The target is the poxvirus protein OPG091: MDPATFIKNYAPKGAVIFINYEFSLTEYFNPSEDKHAAIYIGSDCTSNHVKMFLSCSKFDEKMAIEASYKNGVRLVNIDDLIKGAISVKVLTLNDVISQYKMGLAADNAMSFLGMPYGFGNDNIYCFKLVADSYKFLGVTLPTYNILGKQIFLSQSFVNNKQWKIVYSFSKPTN

The starting design is a minibinder of 82 residues: DMLKHIRRFLKRKQPGRKIHIALSETVYLKVFRDDSGGPTLYIVERPTFRLDGTELTLISVIREVFTDLDDIIAKVEEYLNQ

Predicted complex (target, then binder):
Amino acid sequence: MDPATFIKNYAPKGAVIFINYEFSLTEYFNPSEDKHAAIYIGSDCTSNHVKMFLSCSKFDEKMAIEASYKNGVRLVNIDDLIKGAISVKVLTLNDVISQYKMGLAADNAMSFLGMPYGFGNDNIYCFKLVADSYKFLGVTLPTYNILGKQIFLSQSFVNNKQWKIVYSFSKPTN
Amino acid sequence: DMLKHIRRFLKRKQPGRKIHIALSETVYLKVFRDDSGGPTLYIVERPTFRLDGTELTLISVIREVFTDLDDIIAKVEEYLNQ
Repeated sequence: MDPATFIKNYAPKGAVIFINYEFSLTEYFNPSEDKHAAIYIGSDCTSNHVKMFLSCSKFDEKMAIEASYKNGVRLVNIDDLIKGAISVKVLTLNDVISQYKMGLAADNAMSFLGMPYGFGNDNIYCFKLVADSYKFLGVTLPTYNILGKQIFLSQSFVNNKQWKIVYSFSKPTN
Repeated sequence: DMLKHIRRFLKRKQPGRKIHIALSETVYLKVFRDDSGGPTLYIVERPTFRLDGTELTLISVIREVFTDLDDIIAKVEEYLNQ
């Protein structure tokens, strides 16, 4: 099953999506095992605030929120998010009662729309966007010391027993 | 630190945004900031669930509504100090 079909049909609202794209010389020194992250929203694009930041063109289009260097924090449709991906992972919380928290985390992610990309106090990067969406819901994540700063990586999620990988896709290596 | 982060969010002028905060495993604070000029609502929610195998169903939610920032801060401190 291809990633877009899995996410659109089976991922719960609030699911965490990890993506690797093939190119980026700057990613050679990136200690994160997965280089990009987004949080799944589903088709919840109807609020006036969401419309102001729209990349969705339909009432029921399936969307995620990401923080990217080029665009900051934005809504992105699933097909555009995974275009050019060489690997995709979908993560959920392990606990069934945590599905309620995942829906709330997706709502929290809406609060970051329009923020610029960065590692400072007035901006946000992809793993921090996801981590902060869950931070106030009692889902704490470890950080790693990177050049004197405490940084969230994909390992913050994957190496954490609260999370499980429910889908994994990788293009064959040459 | 949680209280500090909650105050920070409550003081931001972010129209139309809704924030959910777990005060415990069973008590949630919902903050809704109206972008049309209405008051900020602070809603303490206590959901009850039924679990059928792997499916979680929300049975009911008990709600208490606040509009005064100092009142909700005192309530949040009460829950966080339990």

The site is largely helical. Target residues Tyr100, Leu104, Phe136 and Leu137 offer hydrophobic surface, extended by Val96 and Ile97 in a loop, while Lys101, Asp107, Asn108 and Ser111 supply polar partners. The binder lays its first strand along this surface, with support from its first helix, other strands and loops. All structures and binding outcomes here come from computation, not from experiment. Each round is compared with the baseline, the best design so far.

Round 1 puts lysine in place of Gln14, a binder loop residue with no lasting target contact. Predicted affinity is essentially unchanged, and the starting design remains the baseline. The lysine finds no steady partner either, so its charge probably faces solvent.

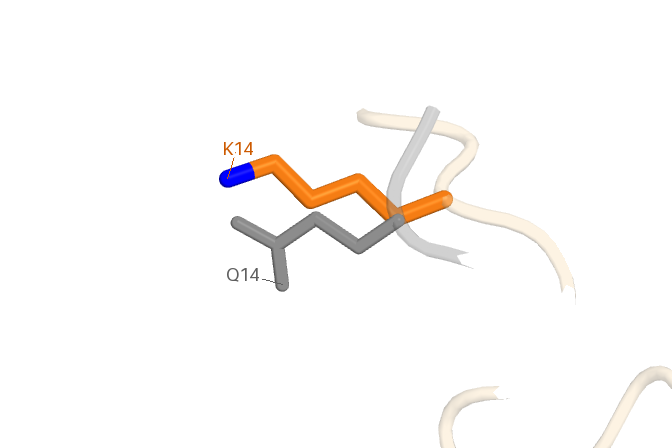
Lysine in place of Gln14, with the old side chain gray and the new one orange; target residues, otherwise blue, are too distant to appear. Here and below, any dashes link polar atoms that lie close in one sampled model; the discussion ignores those that don't recur across predictions.

Round 2 combines leucine in place of Tyr28 with alanine in place of Phe49, on the binder's second and third strands. Both original rings rest against target Tyr100, and Tyr28 also meets target Leu104. The pair is predicted to impair binding severely and is dropped. No reliable bound arrangement emerges. Lost aromatic packing is a likely cause, though the two effects cannot be separated.

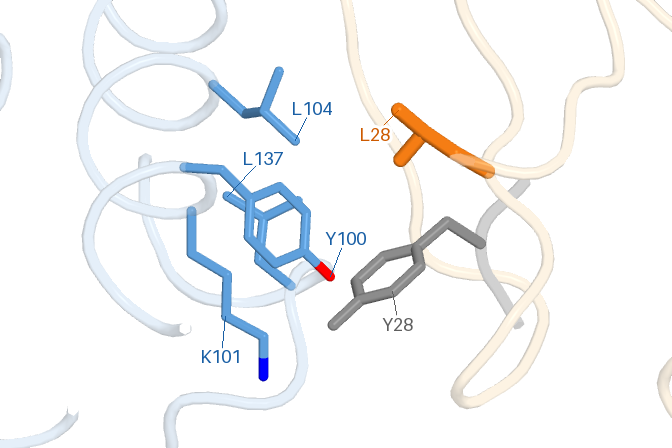
Leucine in place of Tyr28, with target Tyr100, Lys101, Leu104 and Leu137.

Round 3 tries arginine in place of His20, again with alanine in place of Phe49, the partner of target Tyr100. From the binder's first strand, His20 contacts target Leu104, Asp107 and Asn108, with a hydrogen bond to Asp107 and a backbone hydrogen bond to Asn108. The calculation strongly disfavors this variant and cannot place it with confidence. Arginine may be too long here, but the missing phenyl ring could also be responsible.

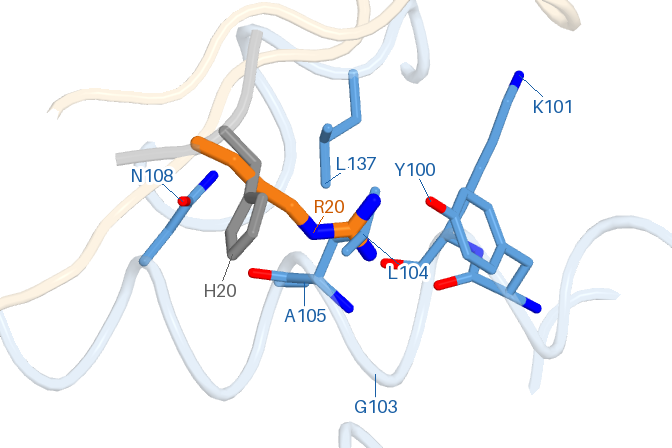
Arginine in place of His20, overlaid on the baseline pose near target Tyr100, Leu104, Asn108 and Leu137.

In round 4, the binder's first helix receives leucine in place of Phe9, which lies against target Phe136. Predicted affinity decreases sharply, and the pose becomes uncertain. Since leucine is also hydrophobic, the ring's reach or flat shape seems to matter, whether for meeting the target or supporting the binder's fold.

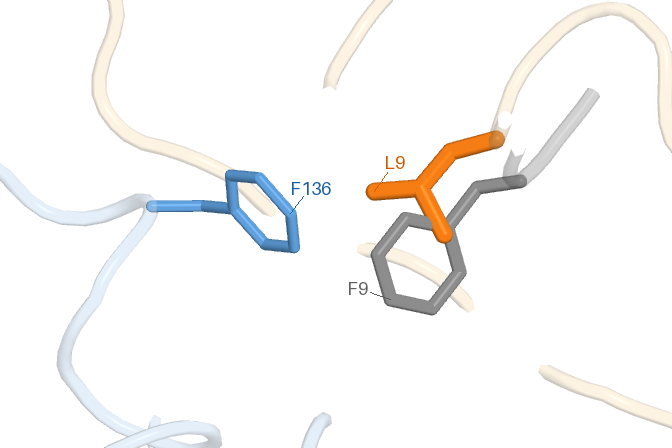
Leucine in place of Phe9, overlaid on the baseline pose beside target Phe136.

Round 5 changes neighbors on the binder's first strand, with tyrosine in place of His20 and tryptophan in place of Ile21. The histidine hydrogen-bonds to target Asp107 and Asn108, and the isoleucine touches target Phe136. By the model, this variant is far less likely to bind, and its contacts are unresolved. Two larger side chains may keep the strand from approaching closely.

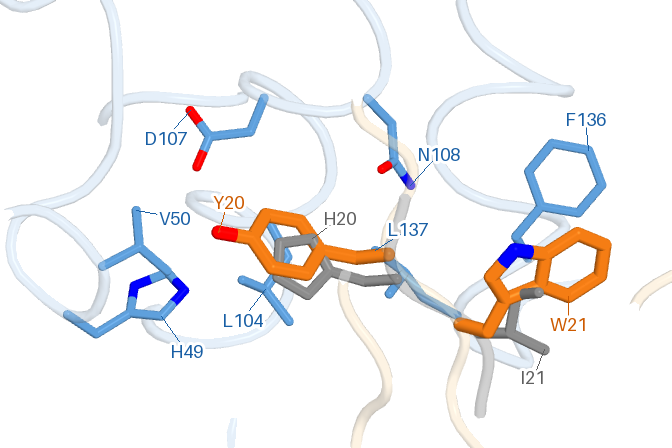
Tyrosine in place of His20 and tryptophan in place of Ile21, near target Leu104, Asp107, Asn108 and Phe136.

Round 6 puts proline in place of Glu45, which only grazes target Tyr100 from the binder's third strand. This is expected to reduce affinity greatly, and no dependable pose results. So slight a contact hardly explains the loss. Proline lacks a backbone NH and restricts backbone angles, so it may distort the binder's sheet.

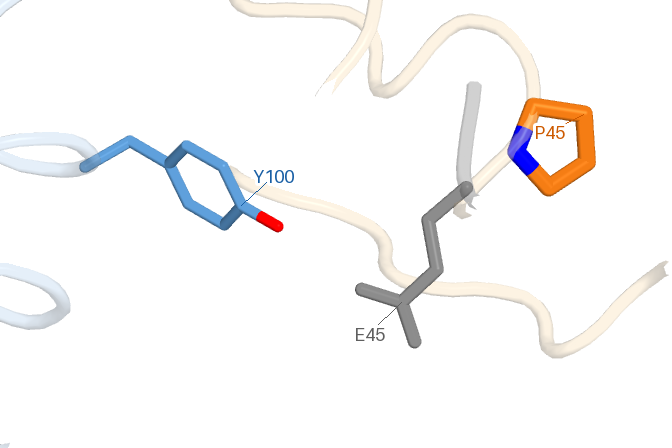
Proline in place of Glu45, overlaid on the baseline pose beside target Tyr100.

Round 7 pairs alanine in place of Ile21 with leucine in place of Phe49. These binder strand positions contact target Phe136 and Tyr100, respectively. The combination is strongly disfavored by the calculation, with no convincing placement on the target. Both side chains shrink, which plausibly loosens two hydrophobic patches at once, although either mutation might dominate.

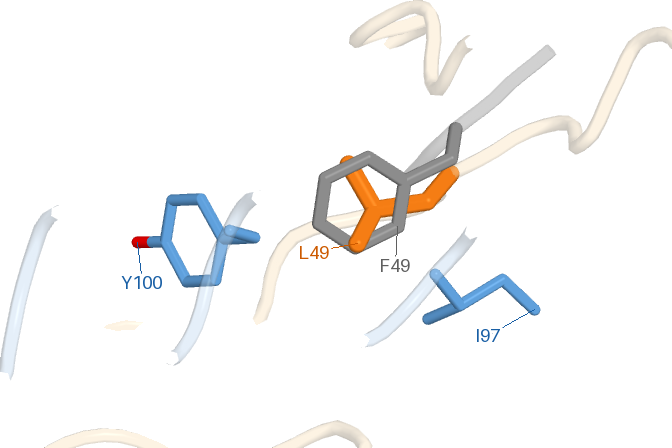
Leucine in place of Phe49, overlaid on the baseline pose with target Ile97 and Tyr100.

Round 8 introduces arginine in place of His5, a residue of the binder's first helix that brushes target Phe136. The mutation is predicted to impair binding markedly and leaves the complex poorly defined. The light original contact does not account for this. Perhaps a long, charged side chain fits badly between helix and target.

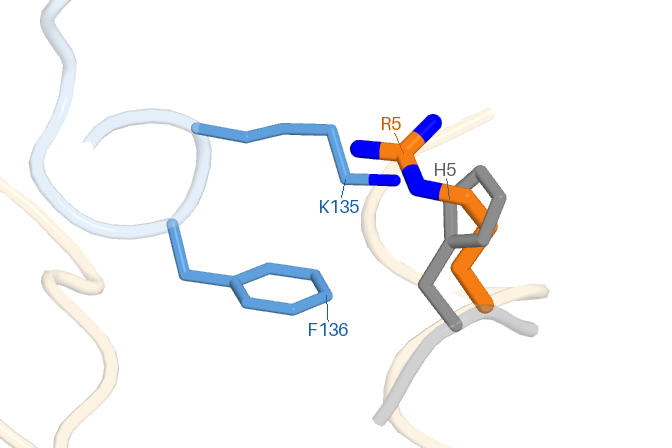
Arginine in place of His5, overlaid on the baseline pose near target Lys135 and Phe136.

Round 9 tests histidine in place of Glu25, a binder loop residue that forms a salt bridge with target Lys101. Predicted affinity decreases steeply, and no new contacts can be trusted. Histidine is mostly neutral at physiological pH, so losing the charge pair is a reasonable explanation.

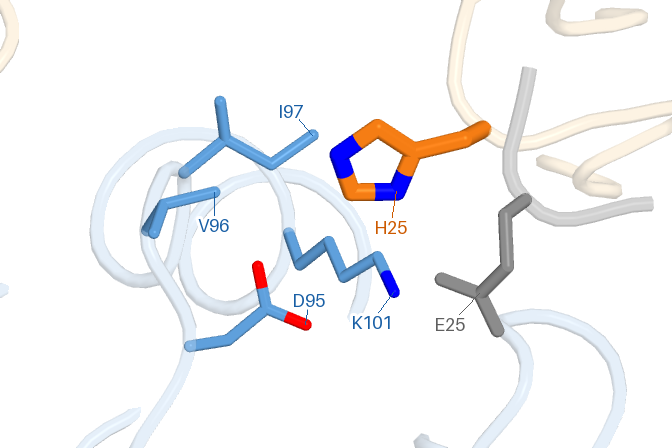
Histidine in place of Glu25, with target Asp95, Val96, Ile97 and Lys101.

Round 10 revisits lysine in place of Gln14 and adds phenylalanine in place of Tyr28. Of these binder residues, only the tyrosine engages the target, at Tyr100 and Leu104. The calculation has no clear preference, so the baseline stands. The phenylalanine keeps both contacts and also reaches target Lys101, while the new lysine stays free. Elsewhere, binder Lys18 loses its backbone hydrogen bond to target Ser111. The tyrosine's hydroxyl appears dispensable.

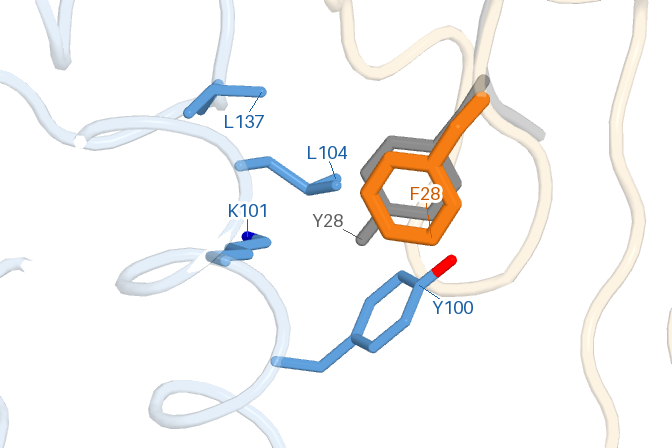
Phenylalanine in place of Tyr28, among target Tyr100, Lys101, Leu104 and Leu137.

Round 11 puts arginine in place of Ile21, the first-strand binder residue that leans on target Phe136. By the model, the variant is less likely to bind, and its position on the target is unclear. A charged group is costly to withdraw from water, which may make it a poor match for this hydrophobic spot.

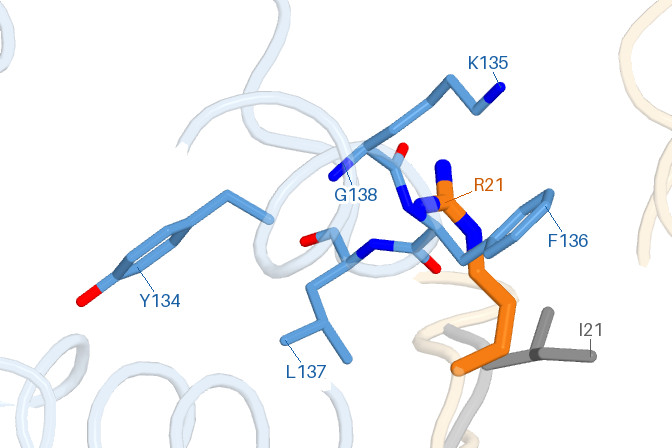
Arginine in place of Ile21, overlaid on the baseline pose beside target Tyr134 through Gly138.

Round 12 tries threonine in place of Ala22. This residue of the binder's first strand touches target Leu137 and shares a main-chain hydrogen bond with target Phe136. The mutation is expected to reduce affinity substantially, and the model settles on no reliable pose. Such a bond draws the chains close together, probably leaving too little room for a branched side chain.

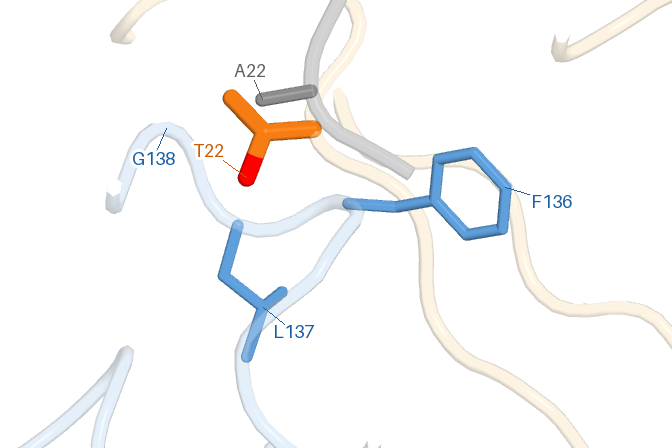
Threonine in place of Ala22, with target Phe136, Leu137 and Gly138.

Round 13 tests leucine in place of His20, the binder residue that meets target Leu104, Asp107 and Asn108. Predicted affinity decreases greatly, and the bound arrangement is uncertain. This single mutation ties the loss to position 20. Leucine offers hydrophobic surface, but its side chain cannot hydrogen-bond to target Asp107, suggesting that histidine's polarity or flat shape is important.

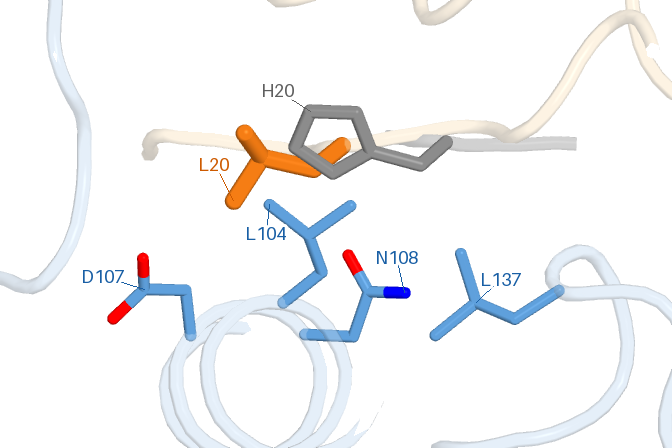
Leucine in place of His20, with target Leu104, Asp107, Asn108 and Leu137.

Round 14 combines aspartate in place of Arg8, in the binder's first helix, with isoleucine in place of Thr54, in a loop. The arginine has no stable target partner, and the threonine skims target Val96 and Gln99. Predicted binding stays about level, and neither mutation is kept. The aspartate makes no steady contact and the isoleucine only brushes target Val96, so both positions seem peripheral in this pose.

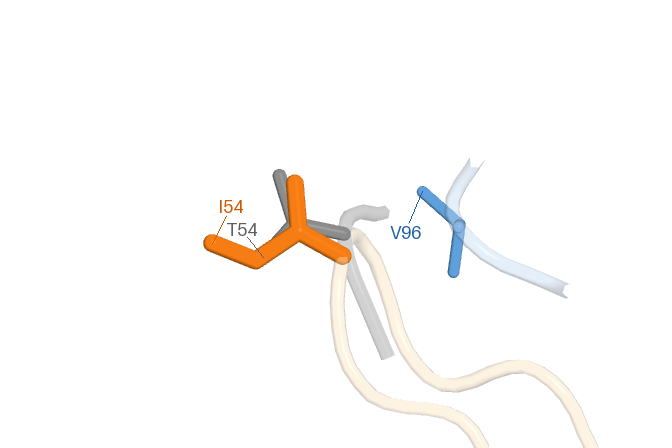
Isoleucine in place of Thr54, beside target Val96.

Round 15 puts serine in place of Lys18, in the loop preceding the binder's first strand. The lysine lies against target Asp107, forming a salt bridge, and makes a backbone hydrogen bond to target Ser111. The mutation is predicted to improve binding, and this design becomes the baseline.

The serine only lightly touches target Asp107, Asn108 and Ser111, but the binder shifts. Its Phe9 moves from target Phe136 to Ser111, and its Phe32 and Leu41 gain contact with target Phe53. A shorter side chain may let the binder settle in a way that outweighs the lost salt bridge.

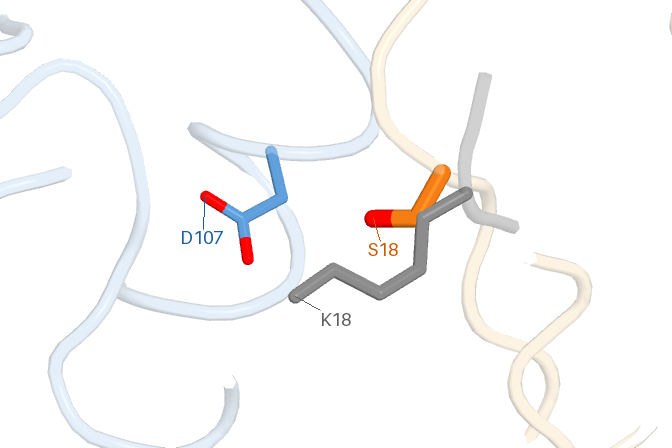
Serine in place of Lys18, beside target Asp107.

Round 16 brings arginine in place of Met2, in the binder's first helix, and glutamate in place of Asp35, in a loop. The original residues graze target Phe136 and Ser55, respectively. The pair is disfavored by the calculation and is set aside.

The arginine makes glancing contact with target Phe136 and Gly138, and the glutamate has no steady partner. As the pose shifts, binder Phe9 returns from target Ser111 to Phe136, and binder Arg17 and Ile19 meet target Ser111 and Asn108, respectively. Meanwhile, binder His5 loses its packing against target Phe136, and binder Leu41 leaves target Phe53. A charge near the target's Phe136 may unsettle the helix, but neither mutation is tested alone.

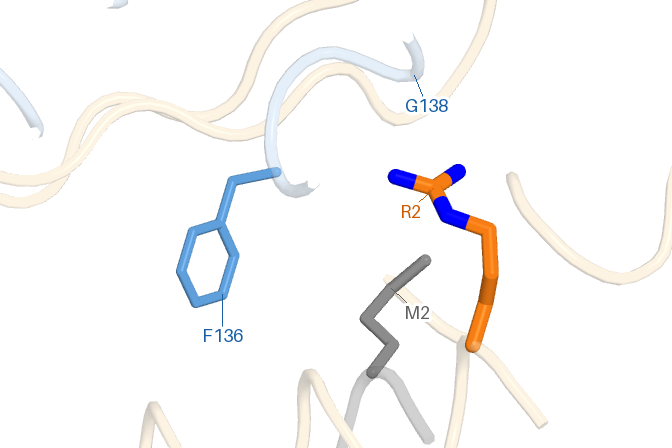
Arginine in place of Met2, with the old binder overlaid on the new pose near target Phe136 and Gly138.

Round 17 again uses glutamate in place of Asp35, now with glutamate in place of Pro47. The binder's aspartate brushes target Ser55, and its proline rests on target Tyr100 from the third strand. Predicted affinity increases greatly, and both mutations join Ser18 in the baseline.

Binder Glu35 has no lasting contact and Glu47 only skims target Tyr100, so direct contacts do not explain the gain. The pose shifts, however, and the first helix engages: binder Met2 packs against target Phe136, while binder His5 hydrogen-bonds to target Ser111 and meets Phe112. In exchange, binder His20, Ile21 and Phe32 lose packing with target Asn108, Phe136 and Phe53, respectively. Removing a strand proline may let the sheet adjust, but the credit belongs to the pair.

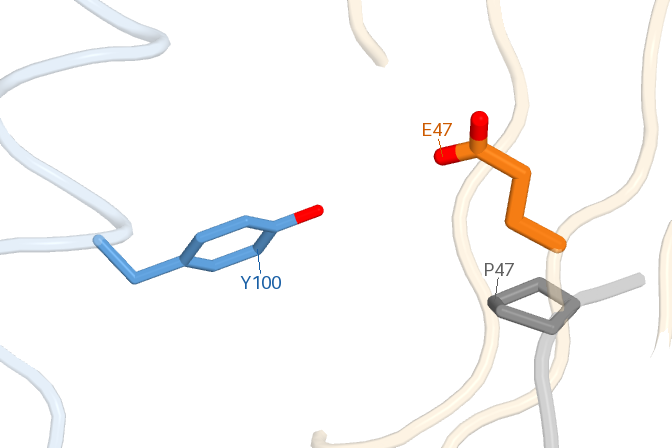
Glutamate in place of Pro47, with the old binder overlaid on the new pose beside target Tyr100.

Round 18 tries valine in place of Ile19 and phenylalanine in place of Tyr28, on the binder's first two strands. The isoleucine contacts target Ser111 and Phe136, and the tyrosine contacts target Tyr100, Leu104 and Leu137. Expected affinity is about the same, so the baseline holds. The valine retains only the Phe136 contact, while the phenylalanine keeps the tyrosine's partners, again suggesting that the ring does the work.

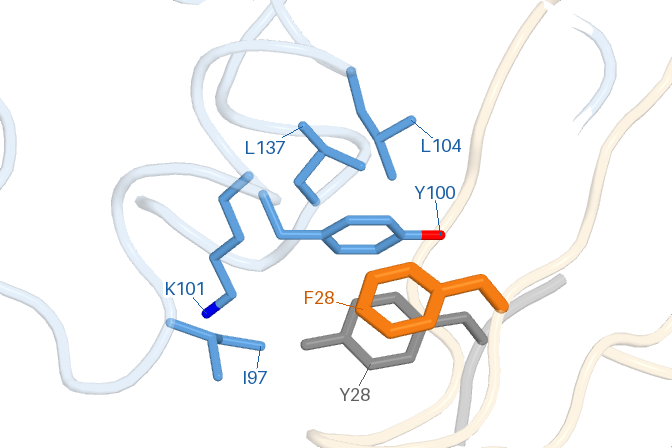
Phenylalanine in place of Tyr28, with target Ile97, Tyr100, Lys101, Leu104 and Leu137.

The best design overall comes from round 17 and carries serine in place of Lys18, glutamate in place of Asp35 and glutamate in place of Pro47. The calculation strongly favors it over the start and models its interface with confidence. Its sequence is: DMLKHIRRFLKRKQPGRSIHIALSETVYLKVFRDESGGPTLYIVERETFRLDGTELTLISVIREVFTDLDDIIAKVEEYLNQ

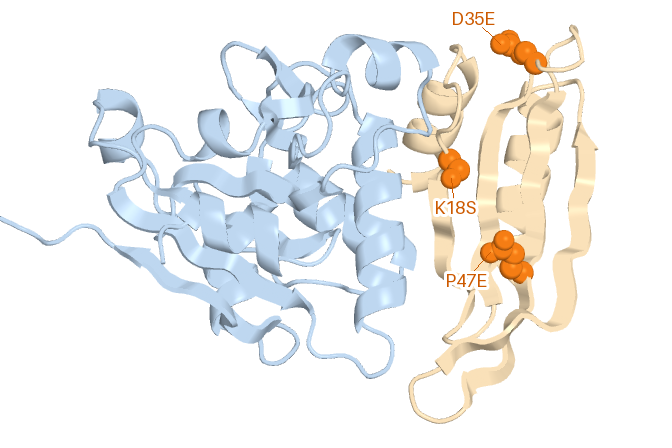
The whole final complex, with the target pale blue, the binder pale orange and the side chains that differ from the start as orange spheres.

Against this target, the predictions favor a closely fitted strand with hydrophobic packing on either side. On that strand, binder position 20 is best served by histidine, which hydrogen-bonds to target Asp107, and position 22 by a small alanine, whose backbone pairs with target Phe136. Isoleucine or valine at binder position 19 covers the same target ring. Around target Tyr100, the model favors aromatic residues at binder positions 28 and 49, although those rings are removed only in paired mutations. Binder Thr54 and Leu56 extend this patch to target Val96 and Ile97.

In the favored pose, the binder's first helix also carries the interface, with Met2, His5 and Phe9 covering the region of target Ser111, Phe112 and Phe136. Binder Lys4 forms a salt bridge with target Asp122, Arg8 rests on target Met115, and the loop residue Arg17 meets target Met110 and Leu113. The predictions prefer serine at binder position 18 and glutamates together at 35 and 47, apparently for how they seat the binder.

Judging from the starting pose, the predictions argue against leucine at binder positions 9 or 20, threonine at 22, arginine at 5 or 21 near target Phe136, and proline at 45 in the sheet. They also favor keeping the acidic side chain at binder position 25, although its salt bridge is not among the final contacts.